Mutations in a minibinder against a bacterial antitoxin VbhA domain

The target was a bacterial antitoxin VbhA domain-containing protein.

Target sequence: MTIEEALKLVRKAVKHSHLDNQPHIDLSVCTADKRIITQEALTFLQAEVVKGNMTEDELKEKLGLA

Starting binder sequence: MIEKLISVAKDLAAKYEDDIDPEFSKRVLEIFEEKLNEASDYSAALDDINDILVREYAEKNGYGGEPPGSGSSVLEFFIELYRRAKRILEAQ

Co-folded model of the target and the binder:
Amino acid sequence: MTIEEALKLVRKAVKHSHLDNQPHIDLSVCTADKRIITQEALTFLQAEVVKGNMTEDELKEKLGLA
Amino acid sequence: MIEKLISVAKDLAAKYEDDIDPEFSKRVLEIFEEKLNEASDYSAALDDINDILVREYAEKNGYGGEPPGSGSSVLEFFIELYRRAKRILEAQ
């Protein structure tokens, strides 16, 4: 899985709060099949941040969370 | 070498003891010991350990709750653990 592939998957789970319009990740909106692969994609991205291949700020920006 | 790497994990588990569940801290040490003892390449093993720990933490918290990595001290723990462990290997 590449970073770009993982970003595409996780972006589909980004929602905006009704109360403050803040973006957040909500995996409950995924079908069961899509939820598993989206969880794996998110886990992959977090591991890349830990390894230093991406910063947390970069990840948030690329996901539309910042 | 393995002893130094495990010592780093113990030190960081203590530093983050208020942020990391004790059962997960025990799991971190178990995974370090298991993967490092079977490894021929410690740098590759640390990458594998990182992938395992991030996955297990995410699964423990249930993706139906708060998403992983929302500015948590646990992410800081993983970053420090990986960085310090790699630095020890590079000092050889």
């Amino acid at each position: 899985m590449t970073i770009e592939e993982a970003l595409k998957l996780v972006r589909k789970a980004v929602k905006h709060s009704h109360l403050d319009n803040q973006p957040h990740i909500d995996l409950s909106v995924c079908t069961a099949d899509k939820r598993i692969i989206t969880q794996e994609a998110l886990t992959f991205l977090q591991a890349e941040v830990v390894k230093g291949n991406m910063t947390e700020d970069e990840l948030k920006e690329k996901l539309g969370l910042a | 070498m393995i002893e130094k790497l495990i010592s780093v994990a113990k030190d960081l588990a203590a530093k983050y003891e208020d942020d990391i569940d004790p059962e997960f801290s025990k799991r971190v040490l178990e995974i370090f010991e298991e993967k490092l003892n079977e490894a021929s390449d410690y740098s590759a093993a640390l990458d594998d350990i990182n992938d395992i720990l991030v996955r297990e933490y995410a699964e423990k918290n249930g993706y139906g709750g708060e998403p992983p990595g929302s500015g948590s001290s646990v992410l800081e723990f993983f970053i420090e653990l990986y960085r310090r462990a790699k630095r020890i290997l590079e000092a050889q």

All structures and changes in binding described here were computed predictions, and none was checked by experiment.

The first variant carried F78D in binder helix 4, where the phenylalanine had rested against target V50. It ranked worse than its parent, the starting design. No reliable bound arrangement emerged, probably because a small, charged aspartate could not replace an aromatic ring against a nonpolar valine.

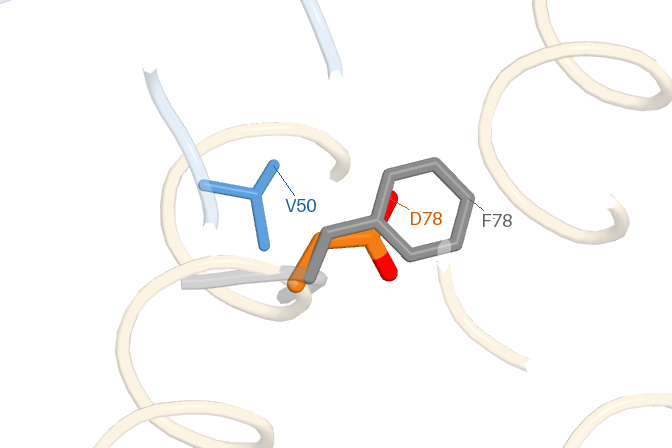
F78D beside target V50, with the old side chain in gray, the new one in orange and the target residue in blue. Each close-up shows one of several predicted models, with close polar atoms joined by dashes; the discussion ignores those that don't recur across predictions.

L75K, also in helix 4, replaced a leucine that touched target V49 and E56. The mutation was expected to reduce affinity, and the binder could not be placed with confidence. Although lysine might have paired with target E56, the leucine's nonpolar contact apparently mattered more.

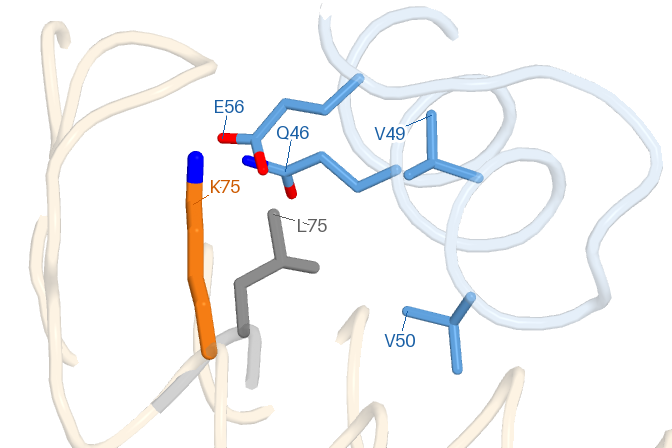
L75K with target Q46, V49, V50 and E56.

F78V exchanged the ring lying against target V50 for a small, branched side chain. This variant ranked below the parent, with an uncertain binding mode. Nonpolar character alone seemed insufficient, perhaps because valine has a shorter reach and suits helices less well.

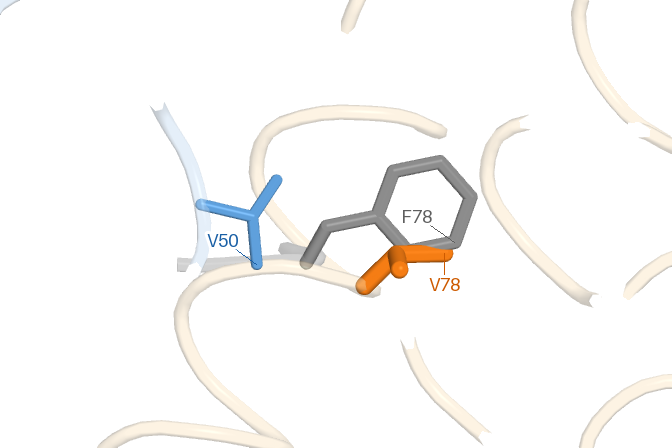
F78V near target V50, with the variant superimposed on the parent's pose.

F78L put leucine at the same contact with target V50. Predicted affinity fell, and the complex was poorly defined. Since leucine is both hydrophobic and comfortable in helices, the result pointed to a need for the ring's size or flat shape.

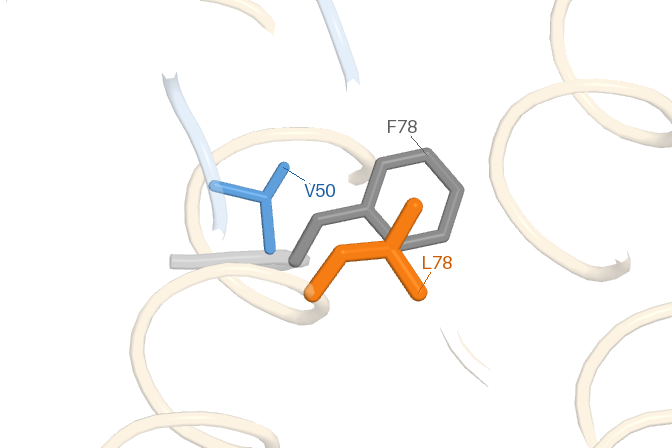
F78L next to target V50.

Y63W enlarged a binder loop residue that lay against target L27, Q39 and L42. The ranking was essentially unchanged, and the parent was retained. The tryptophan kept target L42 and reached Q46 but left L27 and Q39, while binder V54 lost target Q46. These gains and losses may have cancelled.

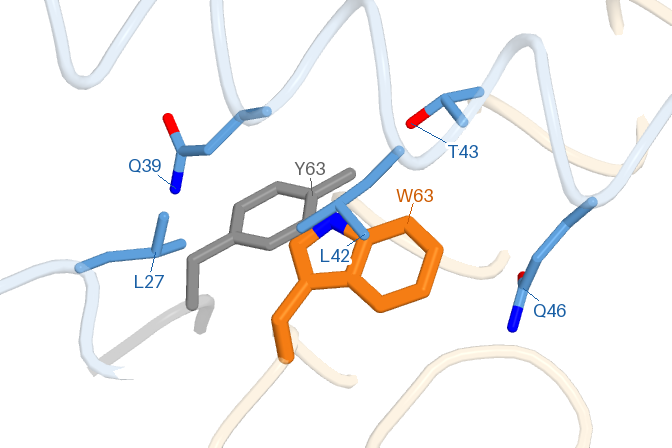
Y63W among target L27, Q39, L42, T43 and Q46.

In helix 4, Y82R replaced a tyrosine that covered target V50 and K51. The variant ranked worse and gave no dependable model of the complex. Removing an aromatic surface and bringing a positive charge near the target lysine were both plausible causes.

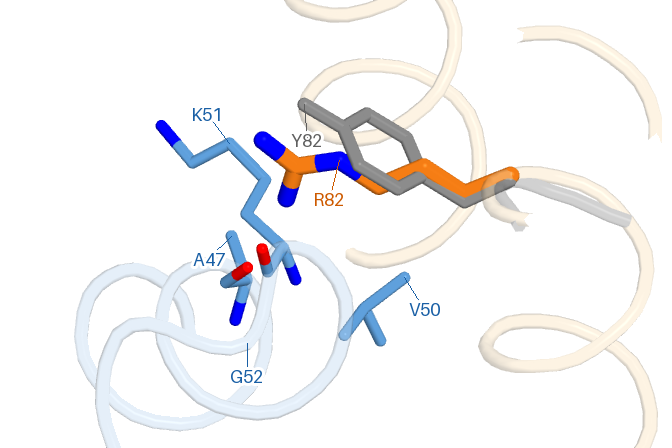
Y82R near target A47, V50, K51 and G52, with the variant overlaid on the parent's pose.

F78P substituted proline for the phenylalanine facing target V50. It was expected to weaken binding, and the binder's placement was unresolved. Besides removing the ring, proline probably disturbed helix 4, as it cannot donate a backbone hydrogen bond.

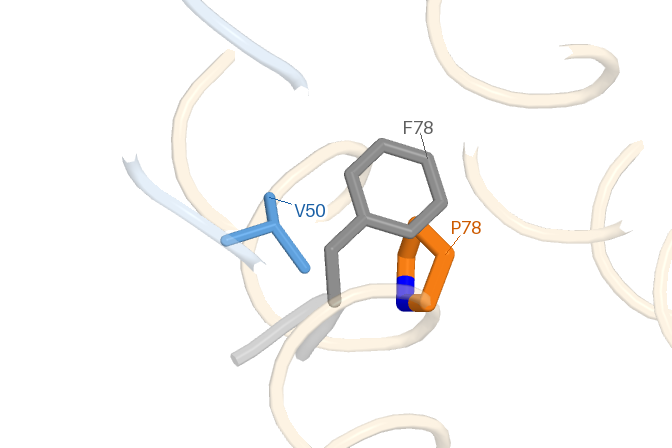
F78P and target V50, with the variant aligned to the parent's pose.

The next variant combined P67D, at a loop residue that grazed target I25, with F78M at the contact with target V50. The pair ranked worse, yielding no trustworthy complex. Neither mutation could be blamed separately, although the result agreed with the other replacements of binder F78.

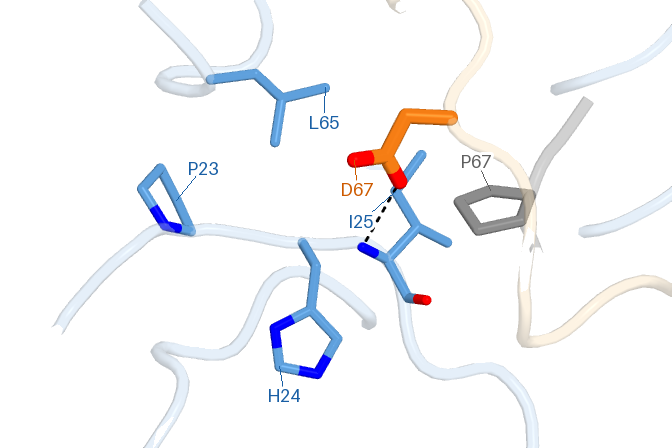
P67D with target P23, H24, I25 and L65.

A58F introduced a ring into helix 3, where alanine had only just reached target T43. This mutation was expected to enhance affinity, and the variant became the parent. The phenylalanine lay across target L42, T43 and Q46, and binder P67 gained a contact with target L65. The ring likely filled space along the target helix that alanine had left empty.

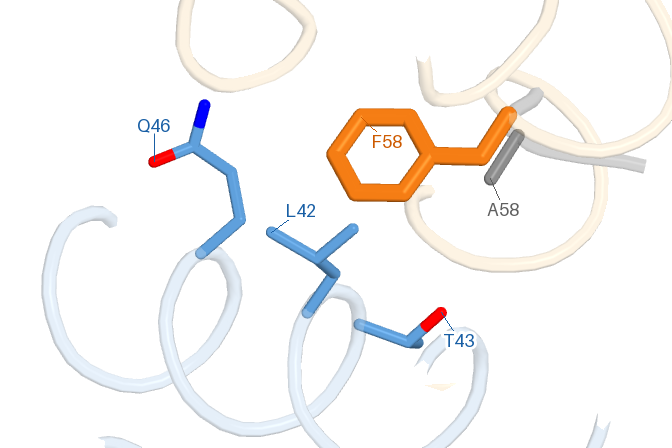
A58F against target L42, T43 and Q46.

E66R reversed the charge of a loop residue in marginal contact with target I25 and K60. It ranked worse than the A58F parent. No convincing bound structure was obtained, so repulsion between the arginine and target K60 remained only a possible explanation.

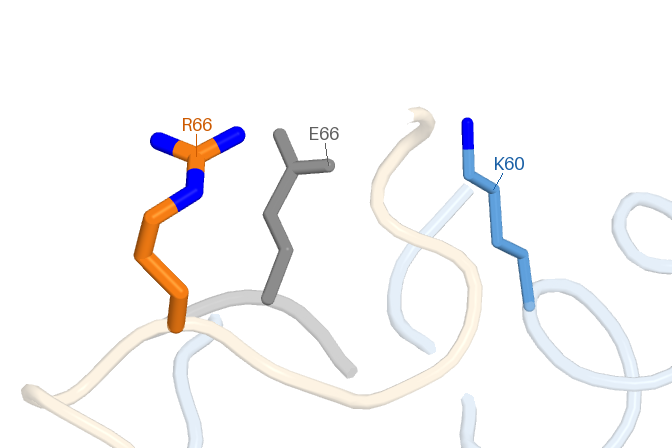
E66R near target K60.

N37S altered a helix 2 residue that had no consistent contact with the target. The variant ranked level with the parent and was not kept. Serine also stayed clear of the interface, which probably explained the result, although binder P67 picked up a contact with target L59.

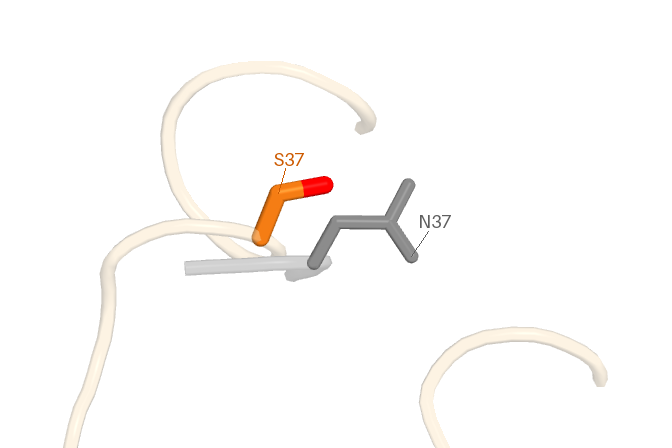
N37S, with no target residue near enough to be shown.

R55K exchanged one positive side chain for another in helix 3, where arginine had leaned on target T43. The ranking dropped, and the binding geometry became uncertain. Charge alone appeared not to be enough, and arginine's longer reach or flat end group may have contributed.

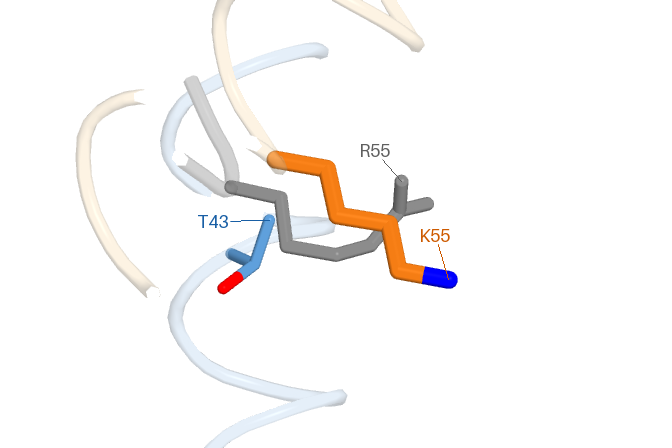
R55K beside target T43.

G64A added a methyl group to a loop glycine that brushed target I25. Predicted affinity stayed about the same, so the parent stood. The alanine made no stable target contact, but its neighbors shifted: binder E66 met target H24, and binder P67 traded target L65 for Q46 and L59. Binder G65 lost its backbone hydrogen bond to target I25, and binder V54 lost target Q46, suggesting a rearrangement without net benefit.

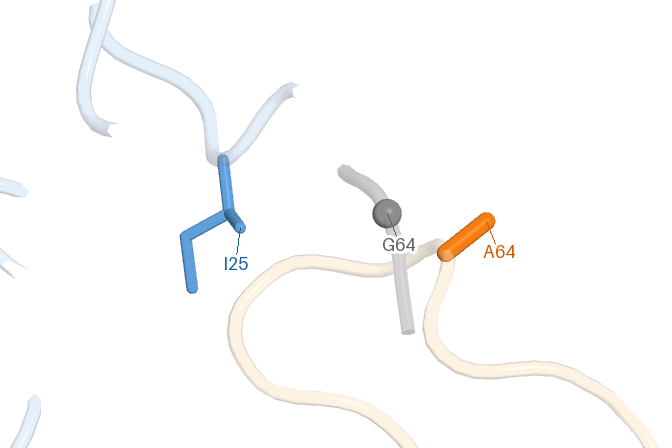
G64A next to target I25.

F58H replaced the ring spanning target L42, T43 and Q46, and was paired with G69Y at a loop position that skimmed target Q46 and E56. Together they were expected to reduce affinity. Histidine retained target L42 and hydrogen-bonded to T43 but lost Q46, while tyrosine scarcely reached target E56. A smaller, more polar ring may have covered the helix less well, though the two effects were not separated.

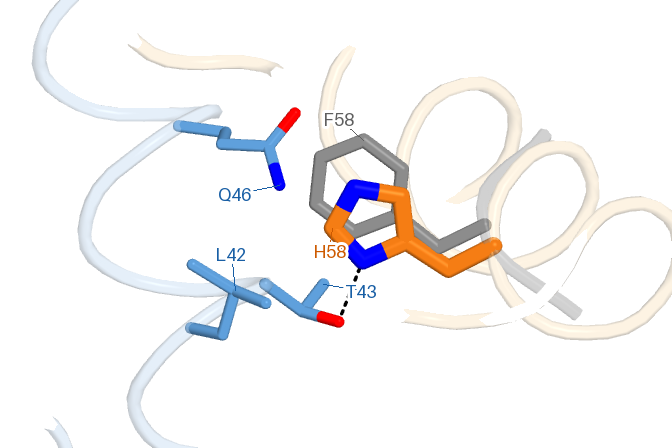
F58H with target L42, T43 and Q46.

D51L changed a helix 3 aspartate that had formed a salt bridge with target K51 in the starting design, but in the parent only lightly touched target T43 and A47. The variant ranked far better and was carried forward, with A58F retained. Leucine settled against target T43, and binder N50 gained packing against target A47. The likely benefit came from replacing a poorly paired charge, which is costly to remove from water, with a nonpolar surface.

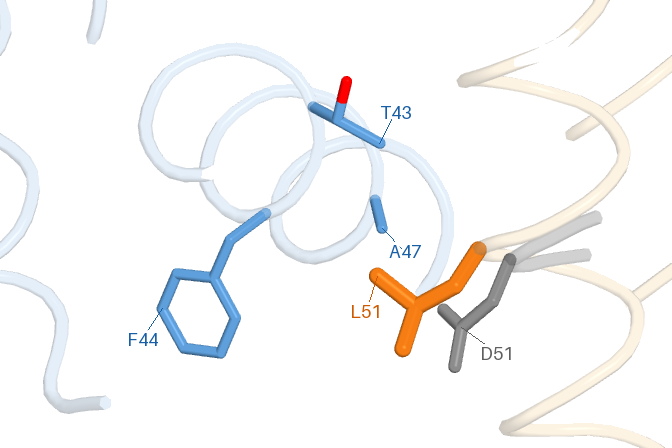
D51L near target T43, F44 and A47.

Y63W and G65L were then made together in the loop, where tyrosine contacted target L27, Q39 and L42 and glycine shared a backbone hydrogen bond with target I25. The combination ranked better and became the parent. Tryptophan kept the tyrosine's partners, while the new leucine gave up the hydrogen bond and nestled among target L42, L59, K60 and L65. Binder E66 and P67 gained backbone hydrogen bonds to target K60, binder P68 reached target A66, and binder V54 lost target A47. The leucine plausibly anchored the loop in a new position. Y63W alone had been neutral, but on an earlier parent, so its share remained uncertain.

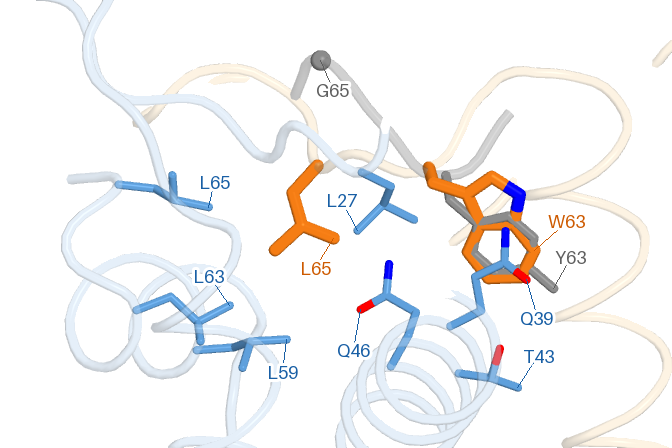
Y63W and G65L among target L27, Q39, T43, Q46, L59, L63 and L65.

R55K was next combined with E66F. In the parent, the arginine only grazed target T43, and the glutamate's backbone bonded to target K60. This variant ranked far worse. Lysine remained at the edge of target T43, while phenylalanine abandoned the bond and lay against target I25, L42, Q46 and L59. Binder F58 lost target L42 and T43, and binder L65 lost target L42. The added ring may have displaced these existing contacts, although R55K had been unfavorable by itself and could also have contributed.

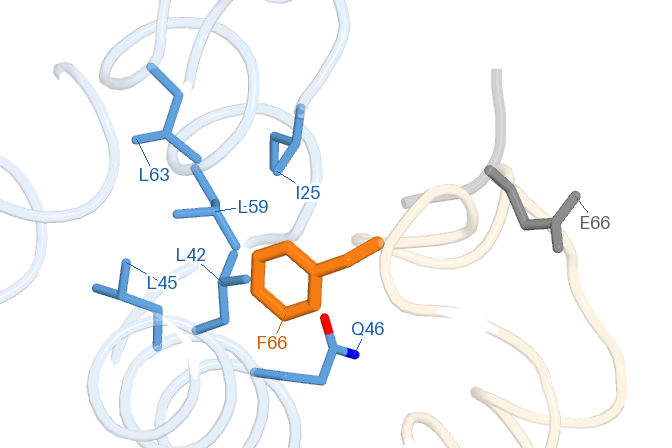
E66F with target I25, L42, L45, Q46, L59 and L63, with the parent binder superimposed on the new pose.

A9V enlarged a helix 1 residue that lacked any lasting target contact. No appreciable change in affinity was predicted, and the mutation was not retained. Valine likewise stayed outside the interface, where the extra bulk seemed to be tolerated.

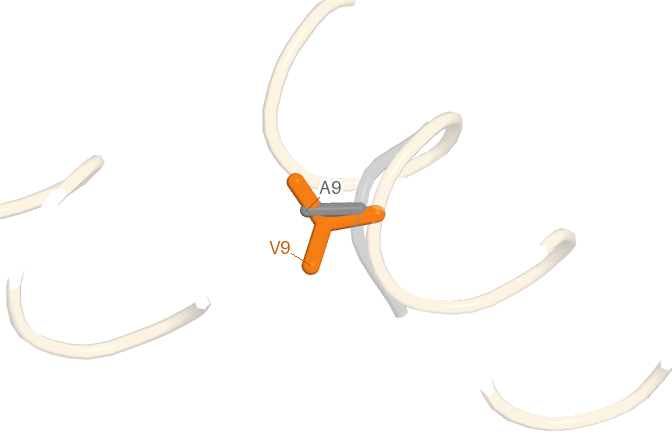
A9V, with no target residue within drawing distance.

R55E, at the helix 3 residue bordering target T43, was paired with I79V, which shortened a helix 4 side chain resting on target V50. The pair was expected to reduce affinity greatly. Glutamate remained marginal at target T43, and valine hardly reached target V50. Binder P67 also lost its hydrogen bond to target K60, and binder P68 left target A66. Looser packing, the loss of arginine or both could have been responsible, and the local contacts did not explain the loop changes.

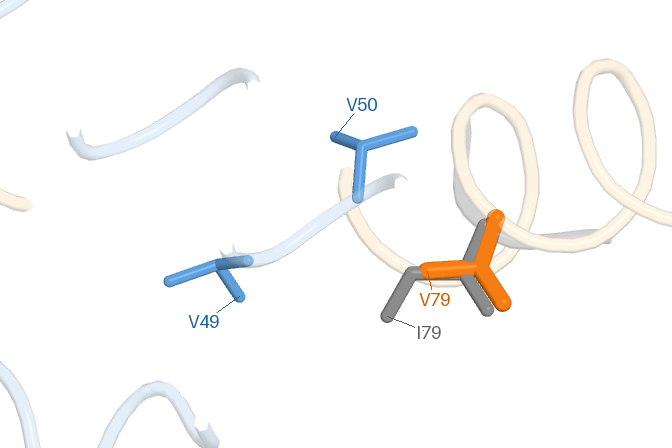
I79V beside target V49 and V50.

The best design overall carried D51L, A58F, Y63W and G65L. It ranked far better than the starting design, and its interface was modelled with confidence.

Final binder sequence: MIEKLISVAKDLAAKYEDDIDPEFSKRVLEIFEEKLNEASDYSAALDDINLILVREYFEKNGWGLEPPGSGSSVLEFFIELYRRAKRILEAQ

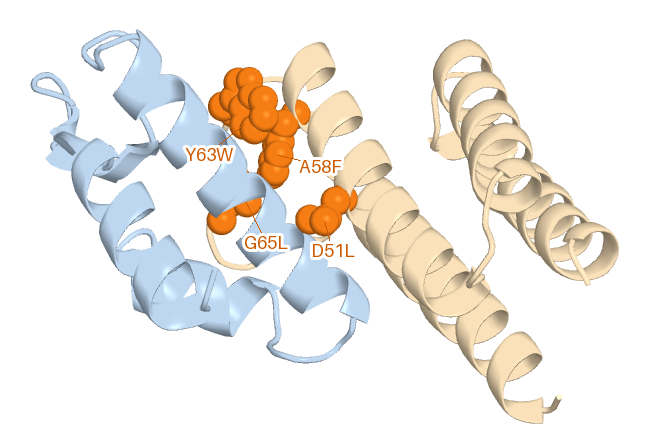
The final complex, with the target in pale blue, the binder in pale orange and the side chains that differ from the start as orange spheres.

Taken together, the predictions favored broad nonpolar coverage of the target surface from Q39 to K51. On binder helix 3, this meant leucine at 51 against target T43 and A47 and phenylalanine at 58 across target L42, T43 and Q46, each supported by a single mutation. Binder V54 lay between them, and binder N50 hydrogen-bonded to the backbone of target A47. In the loop, the favored pair was tryptophan at 63, over target L27, Q39 and L42, and leucine at 65, against target L42, L59, K60 and L65, with the adjoining binder backbone bonding to target K60. On helix 4, the predictions favored keeping binder L75, F78 and Y82, and possibly I79, around target V49 and V50.

They disfavored charged residues in that helix 4 cluster, every tested replacement of binder F78, lysine in place of binder R55 and arginine at binder position 66. Added bulk appeared useful where it filled unoccupied space, but not where it competed for target surface that the binder already covered.